# Tuning a minibinder against an ArsR family regulator

The surface covered by this binder lies mostly on two helical stretches of the target, one near each end of its chain, where aromatic and aliphatic side chains sit beside a few charged ones. The target is an ArsR family transcriptional regulator from an unclassified Geomicrobium, and the 94-residue minibinder meets it with its third and fourth helices.

Target sequence: MNPTAVFKALADDTRRQMIEMLRERNHSAGEFAAVFNMSKPSITNHLNILHGANLVYREKKGQYVIYSLNMTLLQEAMLWLQKMSKGDEQ

Starting binder: MKKAKKAFDKVIKEAGFSKKLVKKLKKIFNKYAKRVKKSNRDDNKFIAYLIDFYVEVADALEDSDEKISKDKEAEILIKAFKVLLKYIKEVKKQ

A model of the two together, with the target as the first chain:
């Protein structure tokens, strides 16, 4: 894999924390806004960046948009990091 | 830190980049090496520094006038990443 697009989306502390929350369960934008004490437009901007990198899916359920994690892509990026950690010259 | 800077210099000198690009890449590496040295050995900070460093180097290569191939960019990114990672491991042993 080429990790550059995923790393660009993950190059922000808030977005990394949002990913950790999504590893536990799906969330709405309002739930993120409450947790981070941020405006909903600010949260939506972060979610759009994650969505553009394919790190999250979104699905409308009634009046809410629910975000879920693309675990496959995240796992591929984490395996790349693990490979770099073990593949050092000796 | 001196050893890590020397290792990074070797990576970019072997690449044959212009003096302008070399200077920019050295500046990026020095910035993140300083952050690593000043950290409180927080693994989350080290991961963030690695990601941010990778992205900043990638942006510098993509923005340059030197028409760097995708294969060359990938090679340099991997080598640069490993130099900073090795330095992080050294700092963690102190």
């Amino acid at each position: 894999m080429n990790p550059t697009a995923v790393f660009k989306a993950l190059a922000d502390d808030t977005r990394r924390q949002m990913i950790e929350m999504l590893r536990e369960r799906n969330h709405s934008a309002g739930e993120f806004a409450a947790v981070f004490n941020m405006s909903k437009p600010s949260i939506t901007n972060h979610l759009n960046i994650l969505h553009g990198a394919n790190l999250v899916y979104r699905e409308k359920k009634g009046q809410y948009v629910i975000y879920s994690l693309n675990m496959t892509l995240l796992q591929e990026a984490m395996l790349w990091l693990q490979k770099m950690s073990k593949g050092d010259e000796q | 830190m001196k050893k890590a800077k020397k290792a990074f210099d070797k990576v970019i000198k072997e690449a044959g980049f212009s003096k302008k690009l070399v200077k920019k890449l050295k500046k990026i590496f020095n910035k993140y090496a300083k952050r690593v040295k000043k950290s409180n050995r927080d693994d989350n900070k080290f991961i963030a520094y690695l990601i941010d460093f990778y992205v900043e180097v990638a942006d510098a290569l993509e923005d340059s006038d030197e028409k760097i191939s995708k294969d060359k960019e990938a090679e340099i990114l991997i080598k640069a990443f490993k130099v900073l990672l090795k330095y992080i491991k050294e700092v963690k042993k102190q």

All structures and binding effects here are computed, not measured, and reflect how a structure prediction model judges the interface. Each step makes substitutions in the parent sequence, the best binder so far, and is compared with it.

## 1. Y54H/K82T

With Y54H/K82T, predicted affinity decreases sharply. The binder's Tyr54, on helix 3, lies against target Pro3, Thr4, Phe7 and Trp80 and hydrogen bonds to Thr4, while Lys82 on helix 4 only grazes the target. The variant cannot be placed reliably. Losing the large ring is the likelier cause, though the two changes are not separated.

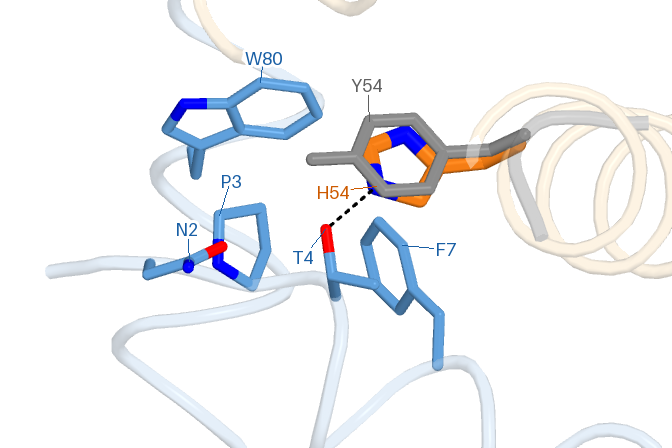
Y54H beside target Pro3, Thr4, Phe7 and Trp80, with the old side chain gray, the new one orange and target residues blue. In every panel, a dashed line is a polar contact in that particular model; some don't hold up in repeat predictions, and the text doesn't count them.

## 2. L85I

L85I leaves predicted binding essentially unchanged. The binder's Leu85, on helix 4, rests on target Ser85, and isoleucine also reaches target Met84. The extra contact brings no clear benefit, so leucine stays.

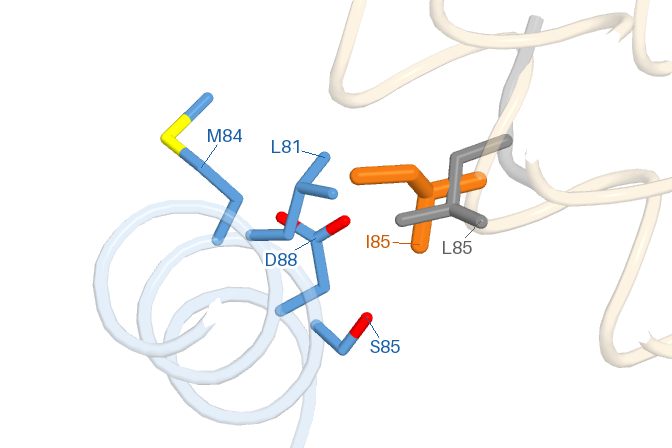
L85I near target Leu81, Met84 and Ser85.

## 3. I78S

I78S is predicted to improve binding. The binder's Ile78, on helix 4, presses against target Met84. Serine hardly reaches that methionine, but the binder's Leu85 now packs against it. A smaller side chain may let the helix settle differently. I78S enters the parent sequence.

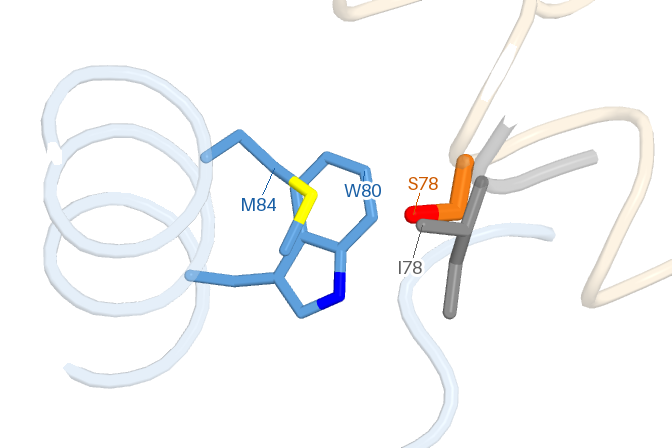
I78S beside target Trp80 and Met84.

## 4. A48L/D52A

The A48L/D52A variant is far less likely to bind, by the model. Both helix 3 residues lightly touch target Arg16, and Asp52 also brushes target Ala11. No dependable complex emerges. Added bulk or the loss of a negative charge near the arginine could be responsible.

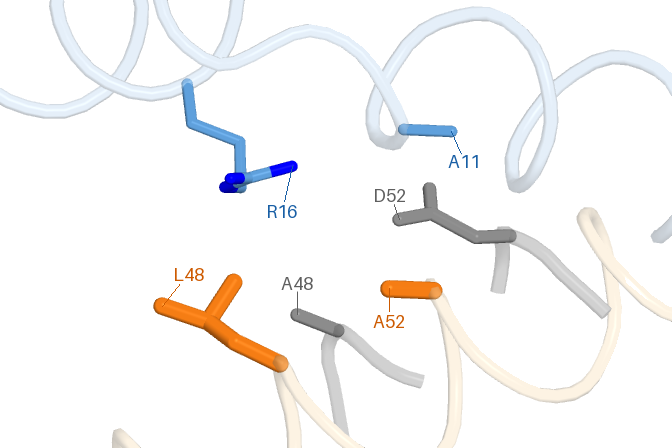
A48L/D52A near target Ala11 and Arg16.

## 5. I68V

I68V makes no real difference to predicted affinity. This binder loop position has no consistent target contact with either side chain, which fits the neutral result. The parent sequence keeps isoleucine.

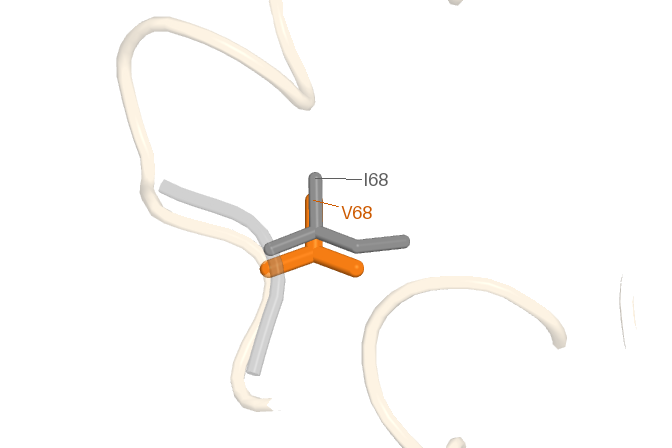
I68V, with no target residue close enough to draw.

## 6. S39A/I51M/F81V

For S39A/I51M/F81V, the predicted effect is positive. Binder position 39, on helix 2, makes no steady contact before or after. On helix 3, Met51 keeps isoleucine's contacts with target Phe7 and Leu10 but gives up Ala11. On helix 4, Val81 retains phenylalanine's contacts with target Trp80 and Met84 but loses Leu81.

Flexible methionine and compact valine may fit these greasy surfaces better, although no single substitution can take the credit. All three are carried forward.

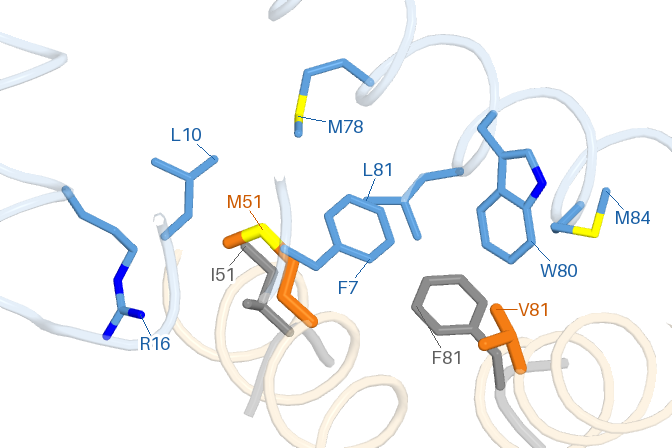
I51M and F81V among target Phe7, Leu10, Trp80, Leu81 and Met84.

## 7. A48L/L50H/D52Y

Predicted binding is greatly reduced by A48L/L50H/D52Y. In the parent sequence, Asp52 now forms a salt bridge with target Arg16, Ala48 sits at that arginine's edge, and Leu50 brushes target Leu81. The variant has no trustworthy placement. As in step 4, leucine at 48 accompanies removal of the aspartate, so crowding and lost charge remain entangled, and the polar histidine may add to the cost.

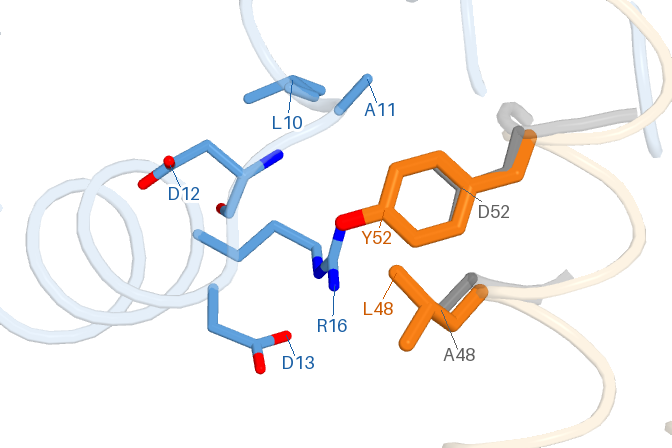
D52Y and A48L, laid onto the earlier design's pose, near target Ala11, Asp13 and Arg16.

## 8. V55G

V55G is predicted to impair binding. The binder's Val55 covers target Phe7 and Lys8 from helix 3, whereas glycine only skims target Ala11. Nearby binder residues gain contacts, including Met51 with target Met78 and Ala58 with target Lys8, but these apparently do not compensate. Glycine both removes nonpolar packing and tends to destabilize helices.

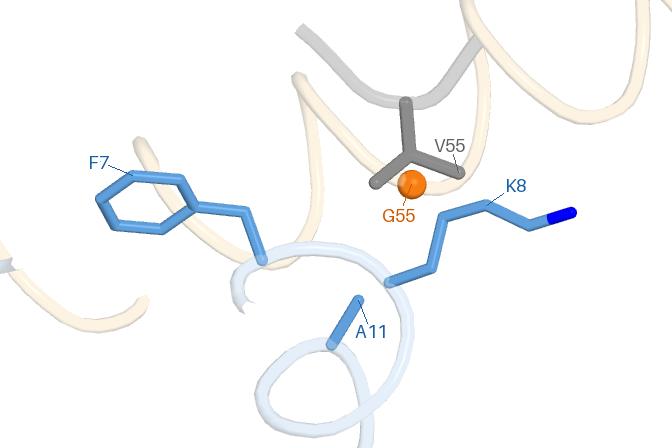
V55G facing target Phe7, Lys8 and Ala11.

## 9. E62L/S78M

E62L/S78M has a strongly negative predicted effect. The binder's Glu62, on helix 3, pairs with target Lys8, and Ser78 lightly touches target Trp80 and Met84. The model finds no convincing complex for the variant. Leucine cannot form the salt bridge, and methionine restores bulk where trimming helped, so either could contribute.

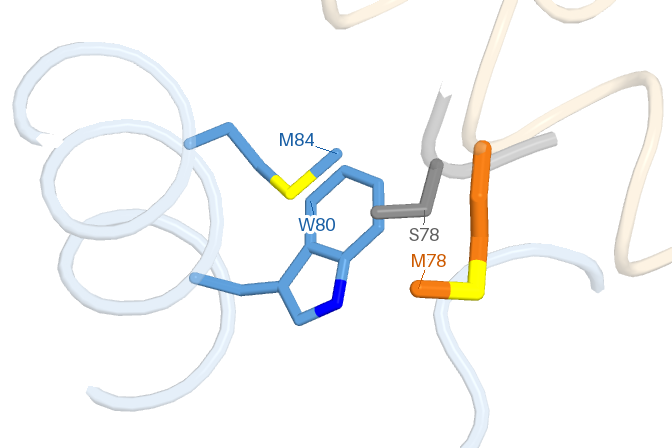
S78M beside target Trp80 and Met84.

## 10. E62A

With E62A, predicted affinity decreases. Alanine gives up the salt bridge to target Lys8 and makes no lasting contact in return. This single substitution suggests that the charge pair is useful in this parent sequence. The drop is milder than in step 9, hinting that more than the bridge was at stake there.

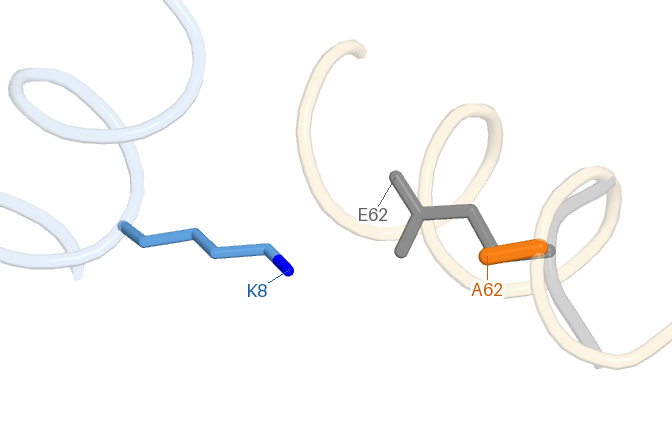
E62A near target Lys8.

## 11. Y54R/E62Q/L85F

Y54R/E62Q/L85F makes the binder much less likely to bind, by the model, and its position on the target becomes uncertain. Arginine replaces the ring lying on target Phe7 and Trp80, glutamine removes the charge facing target Lys8, and phenylalanine adds bulk over target Met84 and Ser85. Their individual costs cannot be separated.

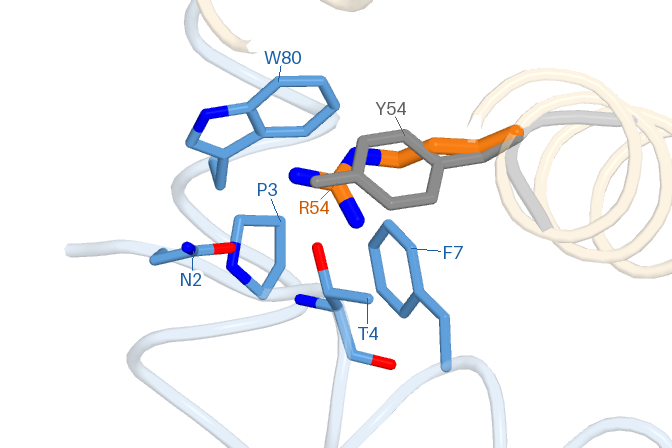
Y54R, laid onto the earlier design's pose, near target Pro3, Thr4, Phe7 and Trp80.

## 12. Y54K/K82D

Predicted affinity falls steeply with Y54K/K82D. The binder's Lys82 now lies against target Met84, a contact that short, charged aspartate is poorly suited to make. Lysine at 54, meanwhile, puts a charge into the largely nonpolar site around target Phe7. Again there is no reliable complex. Every Tyr54 replacement so far accompanies a large predicted loss, though always alongside other changes.

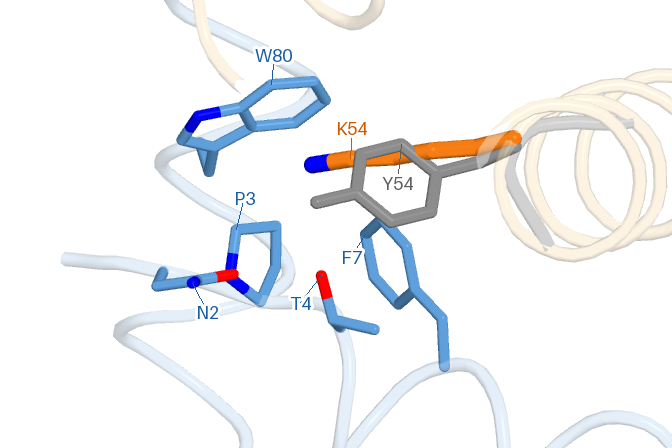
Y54K, laid onto the earlier design's pose, beside target Pro3, Thr4, Phe7 and Trp80.

## 13. V81L

V81L is predicted to impair binding severely. The binder's valine contacts target Trp80 and Met84; leucine keeps Trp80 but trades Met84 for target Leu81. Size alone is a poor explanation, since earlier designs accommodate phenylalanine here. Both valine and phenylalanine reach target Met84, so shape and that contact may be what matters.

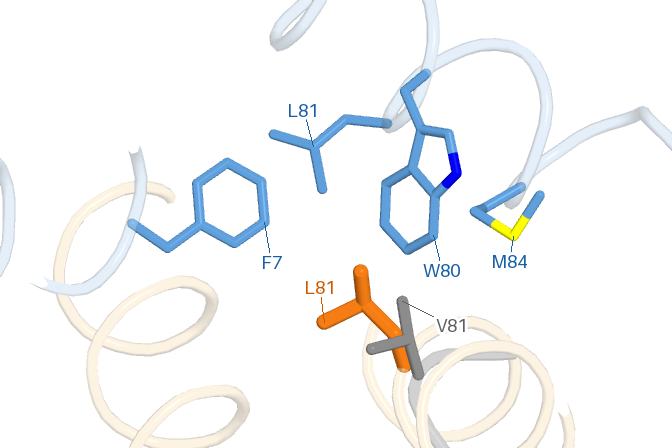
V81L among target Phe7, Trp80, Leu81 and Met84.

## 14. K89E

The predicted effect of K89E is strongly negative. The binder's Lys89, on helix 4, hydrogen bonds to the backbone of target Ser85, while glutamate holds no steady contact. Lysine can donate a hydrogen bond to a backbone carbonyl and glutamate cannot. Repulsion from nearby target Asp88 might also contribute.

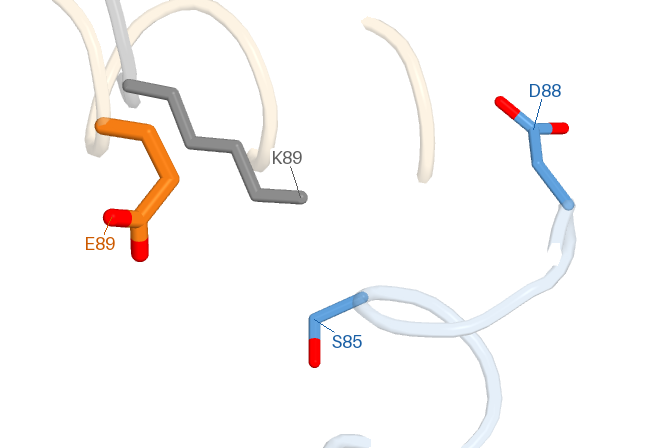
K89E near target Ser85 and Asp88.

## 15. L85M

Predicted binding is about the same with L85M. Methionine keeps leucine's contact with target Ser85 and loses target Met84, while the binder's Lys89 gains packing against that serine. Together with step 2, this suggests that the position accepts several medium-sized nonpolar side chains. Leucine is retained.

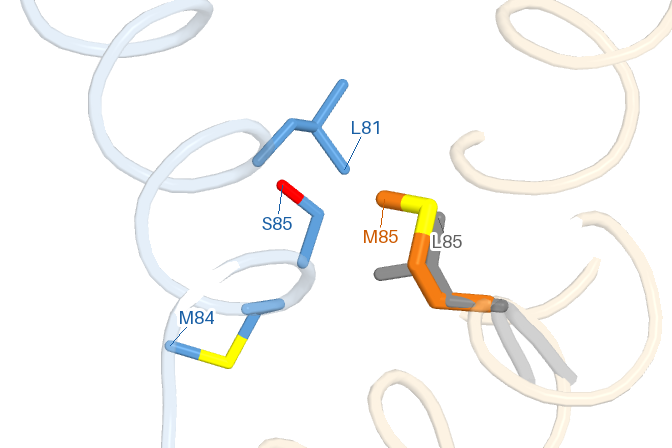
L85M near target Leu81, Met84 and Ser85.

## 16. A48E/K82R/K86L

A48E/K82R/K86L brings a large decrease in predicted affinity. The binder's Glu48 gains packing and a salt bridge with target Arg16, but also comes close to the like charge of target Asp13. On helix 4, Arg82 contacts target Gly87 instead of Met84, and Leu86 loses lysine's light touch on target Asp88. The new bridge may simply be outweighed by repulsion and lost packing.

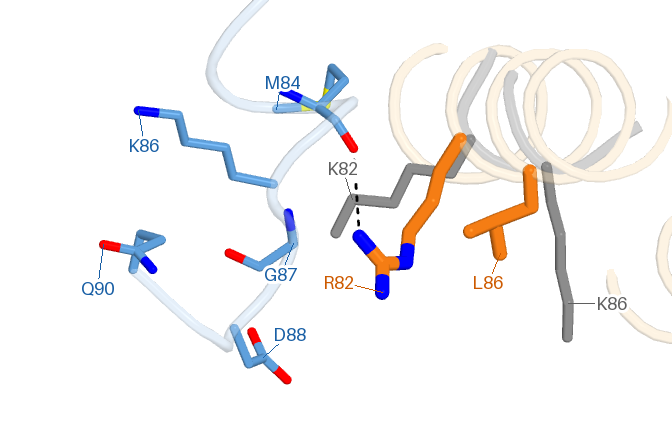
K82R and K86L near target Met84, Gly87 and Asp88.

## 17. A58L/K86R

With A58L/K86R, predicted binding is improved. On binder helix 3, Ala58 has no steady contact, whereas leucine just reaches target Thr4 and Lys8. Arg86 loses the slight contact with target Asp88, and the salt bridges from binder Asp59 and Glu62 to target Lys8 both disappear.

These contacts do not explain the gain, and neither substitution is tested alone. Both are kept.

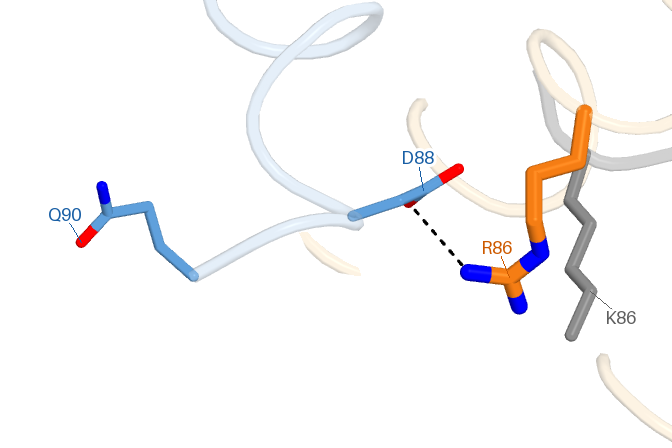
K86R near target Asp88 and Gln90.

## What this target wants from a binder

The best design comes from step 17 and carries S39A/I51M/A58L/I78S/F81V/K86R. Its interface is confidently modelled, and its predicted binding is far better than that of the starting binder.

Final binder: MKKAKKAFDKVIKEAGFSKKLVKKLKKIFNKYAKRVKKANRDDNKFIAYLMDFYVEVLDALEDSDEKISKDKEAEILSKAVKVLLRYIKEVKKQ

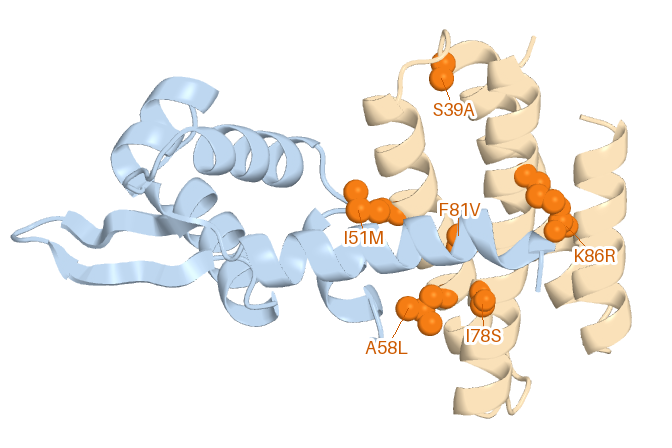
The final complex, with the target pale blue, the binder pale orange and side chains that differ from the start shown as orange spheres.

On binder helix 3, the predictions favor a nonpolar cluster around target Phe7: methionine at 51, valine at 55, and tyrosine at 54, which also reaches target Trp80 and hydrogen bonds to Thr4. Beside it, Leu50 covers target Leu81, while small Ala48 and acidic Asp52 meet target Arg16. The support for positions 48, 50, 51, 52 and 54 comes only from combined substitutions.

On helix 4, they favor a small residue at 78, valine at 81 against target Trp80 and Met84, and lysine at 82 along that methionine. Leucine, isoleucine or methionine can serve at 85, and lysine at 89 supplies a hydrogen bond to the backbone of target Ser85.

The clearest binder substitutions to avoid, by the model, are glycine at 55, leucine at 81 and glutamate at 89. Replacing Tyr54, or enlarging Ala48 while removing Asp52, also looks risky. Pairing with target Lys8 depends on context: removing Glu62 lowers predicted affinity in one parent sequence, yet the final design keeps that glutamate without forming the bridge.